A tryptophan on a loop near the start of the chain marks this site, beside a strand rich in nonpolar residues. The target is a DUF4279 domain-containing protein from Gimesia, possibly just one domain of it, and the binder is a nanobody. Nothing here has been made or tested: all structures and binding effects are predictions.

Target sequence: MSTTNWCEIYVDGNISCQALAEEVIAITNAKNAHSYNGRRWEVSTTVLSIDVERNQNQKYSSIWSRISAWWRNEKVADDEFLFYPLVISAEPNHESVYKEYKDLIAQIIQRIKCLGLRFALVADFEVE

Starting nanobody: QVQLVESGGGSVQAGGSLRLSCAASGSVSLSGLAAWFRQAPGKGREGVAVIFKGTYYADAVKGRFTISQDNAKNTLYLQMNSLKPEDTAMYYCAAPRGGSVVIDLLGEGGYAYWGQGTQVTVSS

This is the structural model for those sequences.
């Protein structure tokens, strides 16, 4: 099966999950948004579906992982973004809206940059 | 200096198998997002397999290749089974840098660290 043009944006900085979700709602002009106790926001439009939520990953979840890293004299990993506290997960609703979808993702990234937040975008499509 | 070093390439007959390895040194971790790419003569470099929370494969290799990692050894693997002549290429290990990045999983975008490559040649 070919790709679905999904993406995940990992976000770090002085921003709450709610505040980030409000930025997404404003950019997408979404009329359907639900909050799950402030920990997860589901945002829907005719173009895309987005989740804005707290990241559940743990960097060094066991003492053995930390001991192993210490023995190898490892520094902070280049994949540090996987542990950023917030994640935006997005996918387009239909093939016919891929251009609009990609344009909205680019606007969200631009807003994150304007807010001075660190981020990493992981996507199965090229973002301009 | 960060270095990625591929090994395990070689010549094999069609239908055969090879296992590629990629070892990282310096500050690069292969325990998160990491990938294998390949480049056939006269062609662009294309994504083969990516490990990121799960695994992602180019259509041409699905079911035949398996990407895996050994976090304790900071090593990435590519098990290549049922090899075909069209798999002949230089194979590269790749990893992103940290911080603000844009990563195109099966495209070259976002991968900052690359090895020198290991040659795989599949004959009929």
């Amino acid at each position: 099966m070919s790709t679905t043009n999904w993406c995940e944006i990992y976000v770090d900085g002085n921003i709450s999950c709610q505040a980030l979700a409000e930025e997404v709602i404003a950019i997408t002009n979404a009329k359907n948004a639900h909050s799950y106790n402030g920990r997860r926001w589901e945002v829907s439009t005719t173009v895309l579906s987005i989740d804005v939520e707290r990241n559940q990953n743990q960097k060094y979840s066991s003492i053995w992982s930390r001991i192993s890293a210490w023995w190898r004299n490892e520094k902070v990993a280049d994949d540090e973004f996987l542990f950023y506290p917030l994640v935006i997960s997005a996918e387009p609703n239909h093939e016919s809206v891929y251009k609009e979808y990609k344009d909205l993702i680019a606007q969200i990234i631009q807003r994150i940059k304007c807010l001075g937040l660190r981020f990493a975008l992981v996507a199965d499509f090229e973002v301009e | 200096q960060v270095q990625l070093v591929e090994s395990g390439g070689g010549s094999v007959q069609a239908g055969g198998s090879l296992r590629l390895s990629c070892a990282a040194s310096g500050s690069v971790s292969l325990s998160g997002l990491a990938a294998w790419f390949r480049q056939a003569p006269g062609k662009g470099r294309e994504g083969v397999a990516v490990i990121f929370k799960g695994t992602y494969y180019a259509d041409a290799v699905k079911g035949r290749f398996t990407i895996s990692q050994d976090n304790a050894k900071n090593t990435l693997y590519l098990q290549m089974n049922s090899l075909k002549p069209e798999d002949t290429a230089m194979y590269y290990c790749a990893a992103p840098r940290g911080g603000s990045v844009v990563i195109d999983l099966l495209g070259e975008g976002g991968y900052a660290y690359w090895g020198q490559g290991t040659q795989v040649t599949v004959s009929s």

Numbering runs sequentially along each chain rather than following an antibody scheme. Mutations are always in the nanobody.

## Val101→Gly + Asp104→Tyr

Q: Both positions lie in CDR3, and the starting design has no reliable pose from which to read contacts. How does predicted binding shift, if at all, with these mutations?

A: It shifts sharply upward, making this the best design so far. Gly101 forms backbone hydrogen bonds with target Phe119 and Leu121. Tyr104 rests against target Phe125 and Glu126 and hydrogen-bonds to the backbone of Val127. Glycine may let CDR3 approach the target strand while tyrosine adds buried surface, but their contributions cannot be separated.

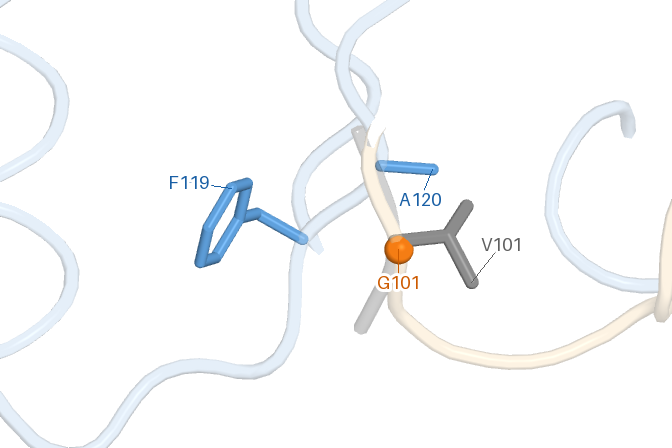
Val101→Gly near target Phe119 and Ala120, with the old side chain gray, the new one orange and target residues blue. Only one of the repeated predictions is pictured each time, with dashes for its possible hydrogen bonds; the text goes by what most predictions agree on, which may be fewer bonds.

## Phe52→Gly

Q: Phe52, in CDR2, nestles against target Trp6, Tyr10, Leu82 and Val122. What is the predicted outcome of replacing it with glycine?

A: Severely impaired binding, and Phe52 stays. The variant has no dependable pose. Removing the ring probably leaves this aromatic and aliphatic patch unfilled.

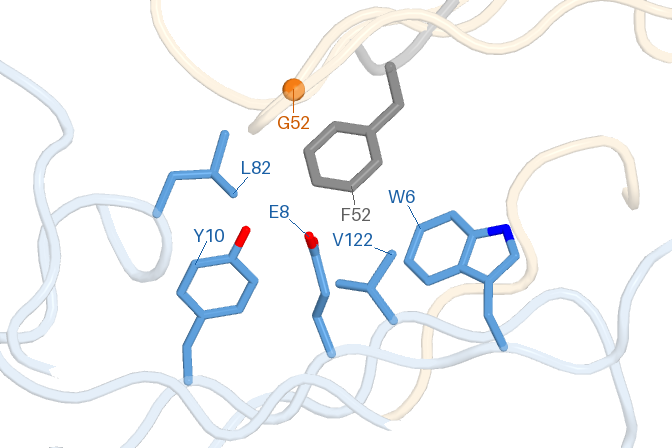
Phe52→Gly with target Trp6, Glu8, Tyr10, Leu82 and Val122.

## Tyr56→Trp

Q: Tyr56, also in CDR2, leans on target Trp6. Is tryptophan here bad news for predicted binding?

A: No, it is neutral news, and Tyr56 is kept. The new ring touches the same target residue, suggesting that either aromatic side chain serves and extra size adds little.

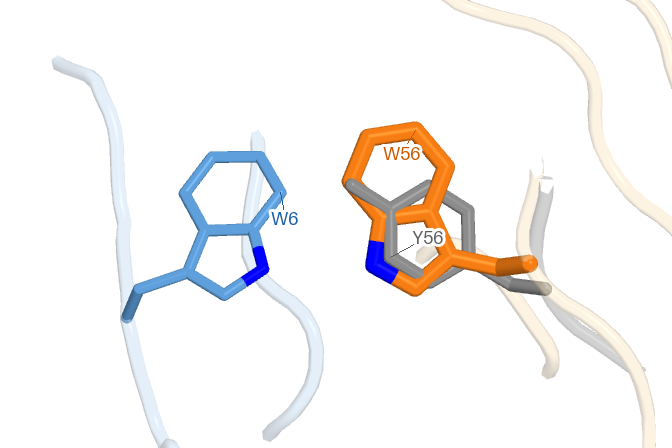
Tyr56→Trp beside target Trp6.

## Lys53→Leu + Ser100→Asp

Q: Lys53 in CDR2 forms a salt bridge with target Glu8 and a hydrogen bond with Tyr10. Ser100 in CDR3 hydrogen-bonds through its backbone to target Tyr84 and also bonds to the backbone of Phe119. How does modelled binding shift when both change?

A: It shifts steeply downward, and neither mutation is kept. No convincing pose emerges. Leucine cannot make either of lysine's polar bonds, a plausible cause, though this pair alone cannot assign blame.

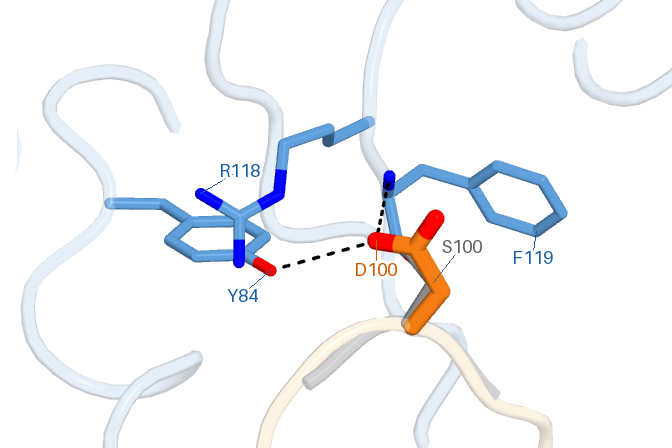
Ser100→Asp with target Tyr84, Arg118 and Phe119.

## Lys53→Thr + Tyr104→Met

Q: Lys53 engages target Glu8 and Tyr10, while Tyr104 contacts target Phe125, Glu126 and Val127. How would you characterise the predicted outcome of this pair?

A: Greatly impaired binding, so both mutations are dropped. The pose becomes uncertain. Threonine is short and uncharged, and methionine lacks tyrosine's ring and hydroxyl, so either loss could be responsible.

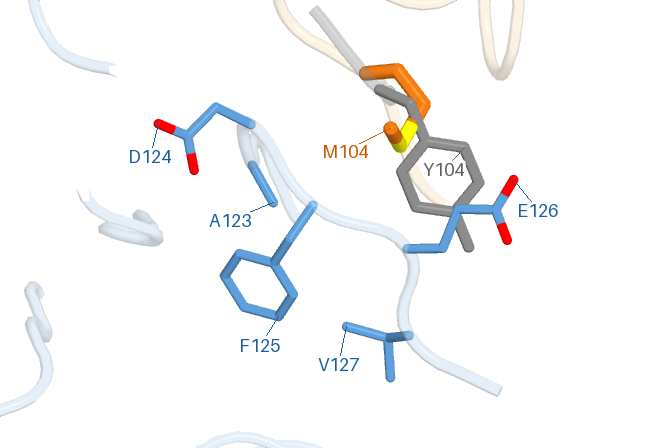
Tyr104→Met beside target residues Ala123 to Val127.

## Ser100→Trp

Q: Ser100 has hydrogen bonds to target Tyr84 and Phe119. Does tryptophan here spell trouble for computed binding?

A: No, it makes little difference, and Ser100 remains. Tryptophan only brushes target Tyr84, Arg118, Phe119 and Ala120. There seems to be room for bulk, but the contacts do not explain why losing the hydrogen bonds costs so little.

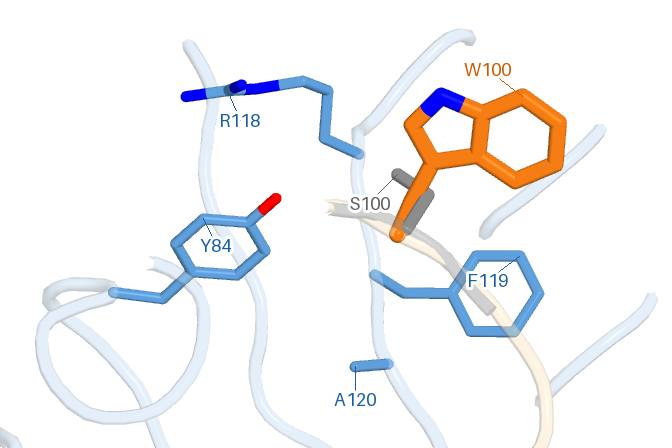
Ser100→Trp with target Tyr84, Arg118, Phe119 and Ala120.

## Phe52→Ser

Q: Phe52 sits among target Trp6, Tyr10, Leu82 and Val122. Which way, if any, does predicted binding move with serine?

A: It moves far downward, and Phe52 is retained. As with glycine, the pose cannot be trusted. A small polar side chain is presumably a poor substitute for a ring in these largely nonpolar surroundings.

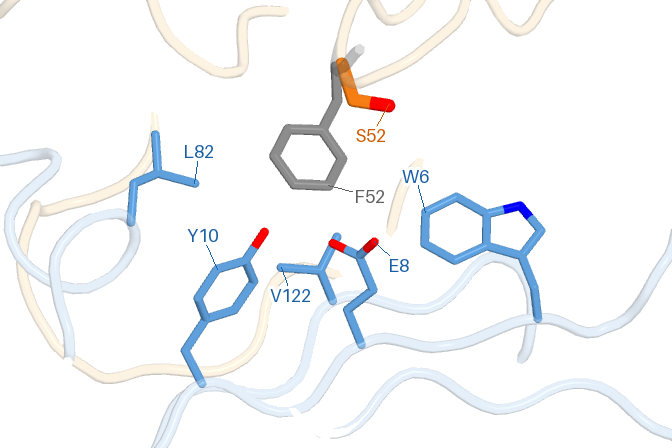
Phe52→Ser, overlaid on the earlier design's pose, with target Trp6, Glu8, Tyr10, Leu82 and Val122.

## Tyr104→Leu + Leu105→Met

Q: Tyr104 lies against target Phe125 and Glu126 and bonds to the Val127 backbone. Its CDR3 neighbour Leu105 contacts target Trp6, Val122, Ala123 and Asp124, pairing backbones with Ala123. What outcome is predicted when both are replaced?

A: Impaired binding, and the pair is set aside. Leu104 keeps the packing but loses the bond to target Val127, while Met105 keeps everything except the contact with target Asp124. Nanobody Gly99 gains a backbone hydrogen bond to target Tyr84, which apparently does not compensate. Either mutation could account for the decline.

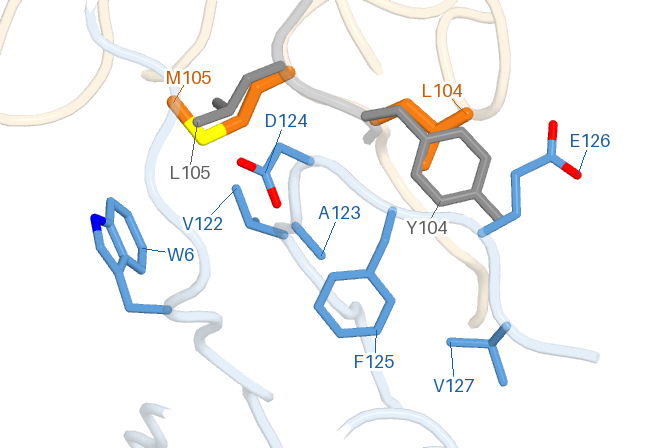
Tyr104→Leu + Leu105→Met with target Trp6 and residues Val122 to Val127.

## Gly101→Trp

Q: Gly101 pairs its backbone with target Phe119 and Leu121. Is tryptophan bad news for modelled binding?

A: Yes, it suffers badly, and Gly101 stays. No reliable pose is found. Backbone pairing requires a close approach, which a large ring probably obstructs. The starting design, with valine here, also lacked a clear pose.

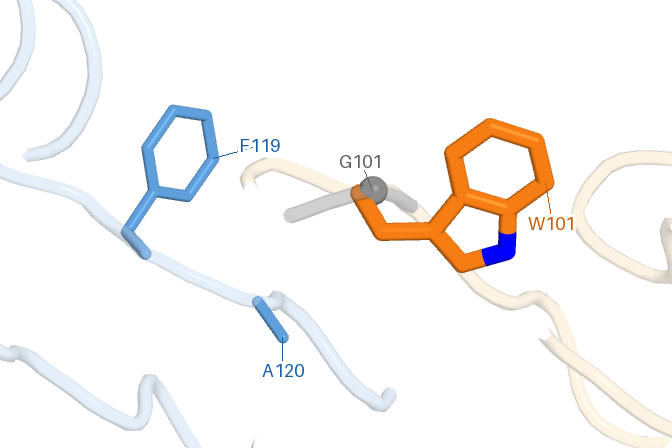
Gly101→Trp near target Phe119 and Ala120.

## Phe52→Leu + Leu105→Gly

Q: Phe52 and Leu105 both touch target Trp6 and Val122. Phe52 also reaches target Tyr10 and Leu82, and Leu105 reaches Ala123 and Asp124. How does predicted binding respond to changing both?

A: It falls steeply, and both mutations are discarded. The variant has no settled pose. Shrinking two side chains on one nonpolar patch probably removes too much packing, although whether leucine alone could serve at position 52 remains open.

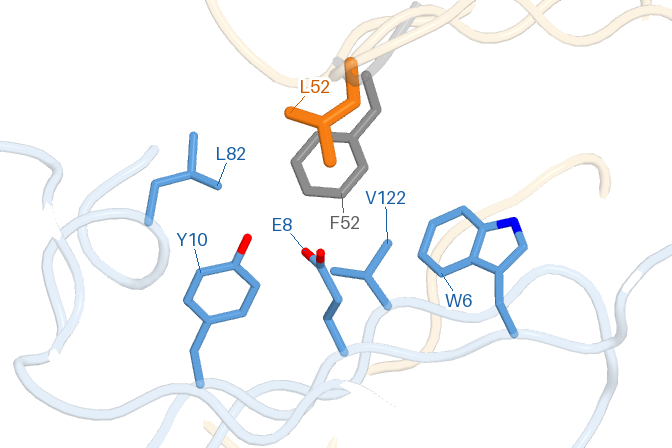
Phe52→Leu, overlaid on the earlier design's pose, with target Trp6, Glu8, Tyr10, Leu82 and Val122.

## Ser100→Asp

Q: Ser100 bonds to target Tyr84 and the Phe119 backbone. What is the computed outcome of aspartate on its own?

A: Improved binding, and this becomes the best design so far. Asp100 hydrogen-bonds to the same two residues and also presses against target Arg118, whose positive charge may favor an acid even without a salt bridge. The result points to Lys53→Leu as the damaging half of the earlier pair.

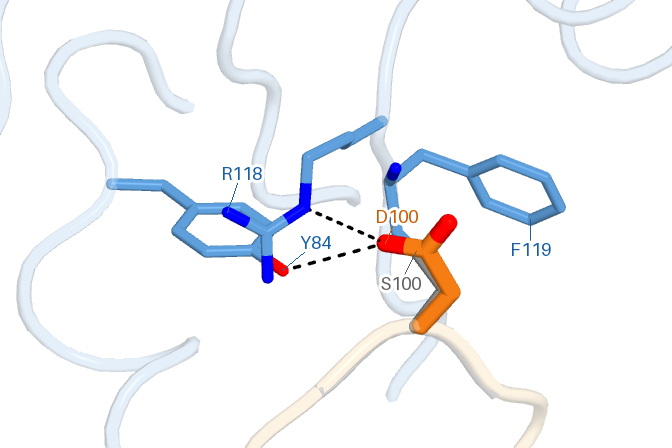
Ser100→Asp with target Tyr84, Arg118 and Phe119.

## Leu106→Phe

Q: Leu106, in CDR3, has no consistent contact with the target. Is phenylalanine bad news for predicted binding?

A: No, good news: it rises, and Phe106 is carried forward. The ring reaches target Met1. In CDR1, Ser27 gains a backbone hydrogen bond with target Asp78 and Ser29 meets target Asp79, while nanobody Leu105 loses contact with target Val122. The gain may reflect both the new nonpolar contact and a small adjustment of the whole pose.

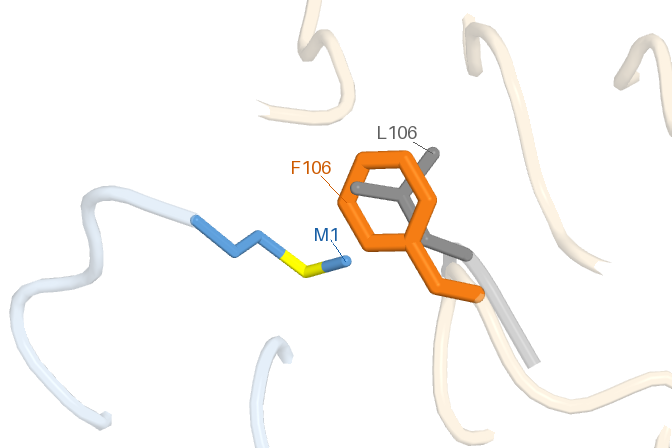
Leu106→Phe beside target Met1.

## Gly99→Ala + Val102→Ile

Q: In CDR3, Gly99 grazes target Asp78, Glu80, Phe81, Tyr84 and Ala120, and Val102 rests on target Phe119 and Leu121. Does modelled binding shift with these mutations?

A: It hardly shifts, and neither is adopted. Ala99 skims only target Tyr84, and Ile102 packs only against target Leu121. Neither added carbon seems to find a new partner, though opposing effects could be cancelling.

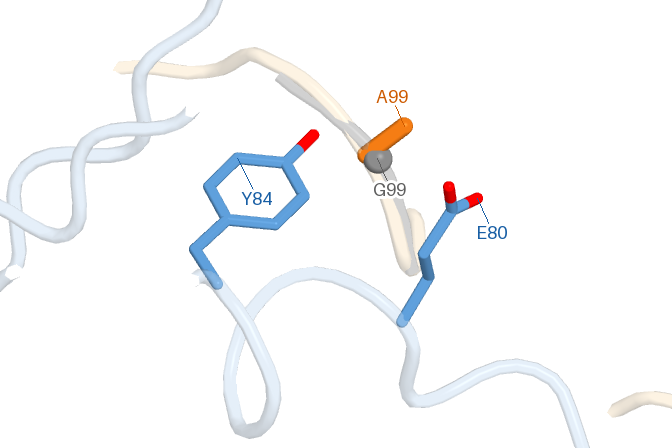
Gly99→Ala with target Glu80 and Tyr84.

## Val102→Met + Phe106→Trp

Q: Val102 contacts target Phe119 and Leu121, and Phe106 contacts target Met1. How would you describe the predicted outcome of this pair?

A: Improved binding, giving a new best design so far. Met102 keeps both contacts and extends to target Val127, Trp106 stays on target Met1, and nanobody Leu105 regains target Val122. Methionine's long, flexible chain may reach where valine and isoleucine do not, but the larger ring at 106 could also contribute.

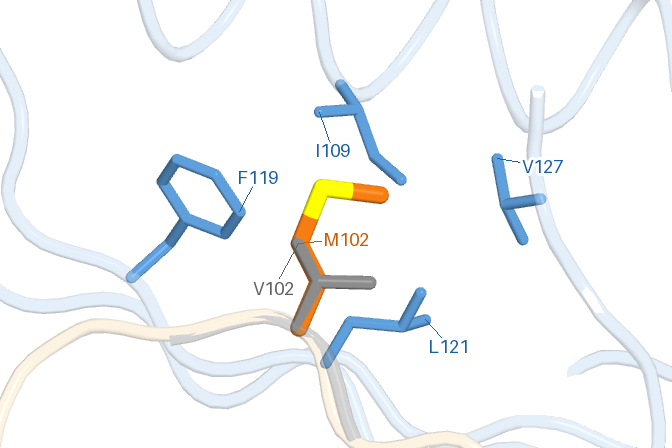
Val102→Met with target Ile109, Phe119, Leu121 and Val127.

## Ala58→Met + Asp59→Asn

Q: At the end of CDR2, Ala58 lightly touches target Met1. Asp59 lies against target Met1 and hydrogen-bonds to the backbones of Met1 and Ser2. Do these mutations hurt expected binding?

A: No, the effect is about neutral, and the best design so far stands. Met58 has no lasting contact, and Asn59 only grazes target Met1. Bonds to a possibly mobile chain end may be worth little.

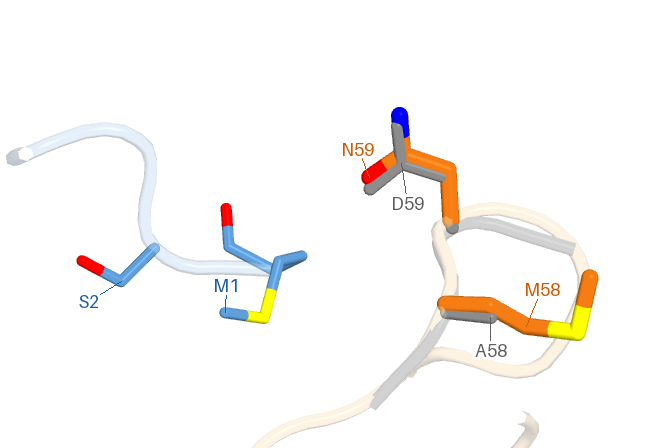
Ala58→Met + Asp59→Asn near target Met1 and Ser2.

## Asp100→Tyr

Q: Asp100 now hydrogen-bonds to target Tyr84 and lies against Arg118 and Phe119. How does predicted binding shift, if at all, with tyrosine?

A: It shifts downward, and Asp100 is kept. Tyr100 contacts only target Phe119. Elsewhere, nanobody Ser29 gains a hydrogen bond to target Asp79 and Met102 reaches target Ile109. Since tryptophan roughly matched serine here, the decline probably reflects the loss of aspartate's interactions more than any lack of room.

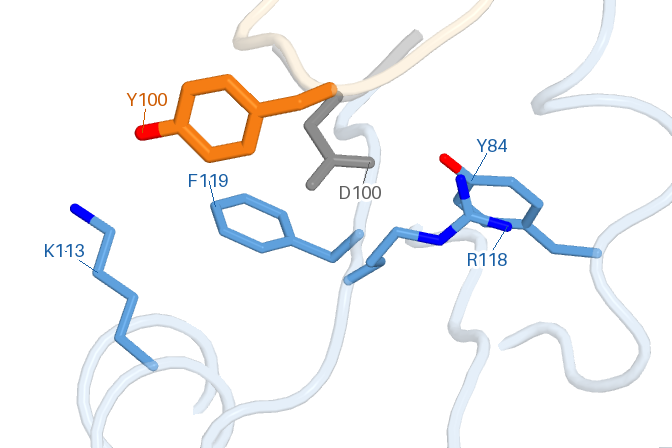
Asp100→Tyr with target Tyr84, Lys113, Arg118 and Phe119.

## What the predictions favor

The best design overall carries Ser100→Asp + Val101→Gly + Val102→Met + Asp104→Tyr + Leu106→Trp. It is predicted to bind far better than the start, with a confidently modelled interface.

Final nanobody: QVQLVESGGGSVQAGGSLRLSCAASGSVSLSGLAAWFRQAPGKGREGVAVIFKGTYYADAVKGRFTISQDNAKNTLYLQMNSLKPEDTAMYYCAAPRGGDGMIYLWGEGGYAYWGQGTQVTVSS

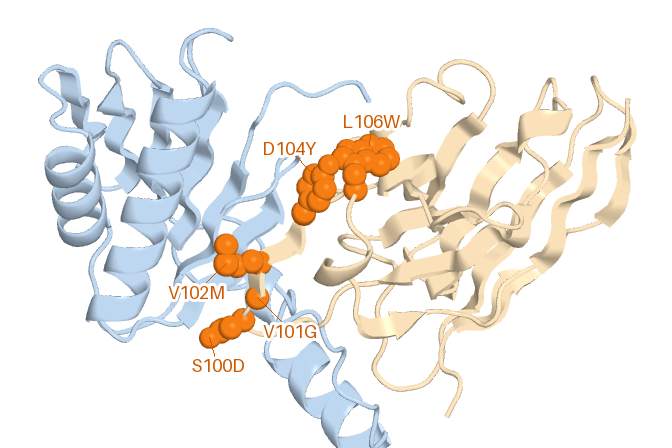
The final complex, with the target pale blue, the nanobody pale orange and side chains that differ from the start as orange spheres.

The predictions favor a CDR3 that runs along the target strand from Phe119 to Ala123, pairing backbones through Gly101, Ile103 and Leu105. Around it, they favor an acid at 100 beside target Tyr84 and Arg118, and an aromatic ring at 106 against target Met1. Methionine at 102, tyrosine at 104 and leucine at 105 supply nonpolar surface, though each was changed only alongside another mutation. Nanobody Ser27, Gly98 and Tyr113 add hydrogen bonds to target Asp78, but were never varied.

In CDR2, the predictions favor phenylalanine at 52 against the patch around target Trp6, lysine at 53 for target Glu8 and Tyr10, and either tyrosine or tryptophan at 56. Positions 58 and 59 appear more forgiving. The changes to avoid are a small residue at 52, an uncharged one at 53, bulk at 101 and trading the acid at 100 for a ring.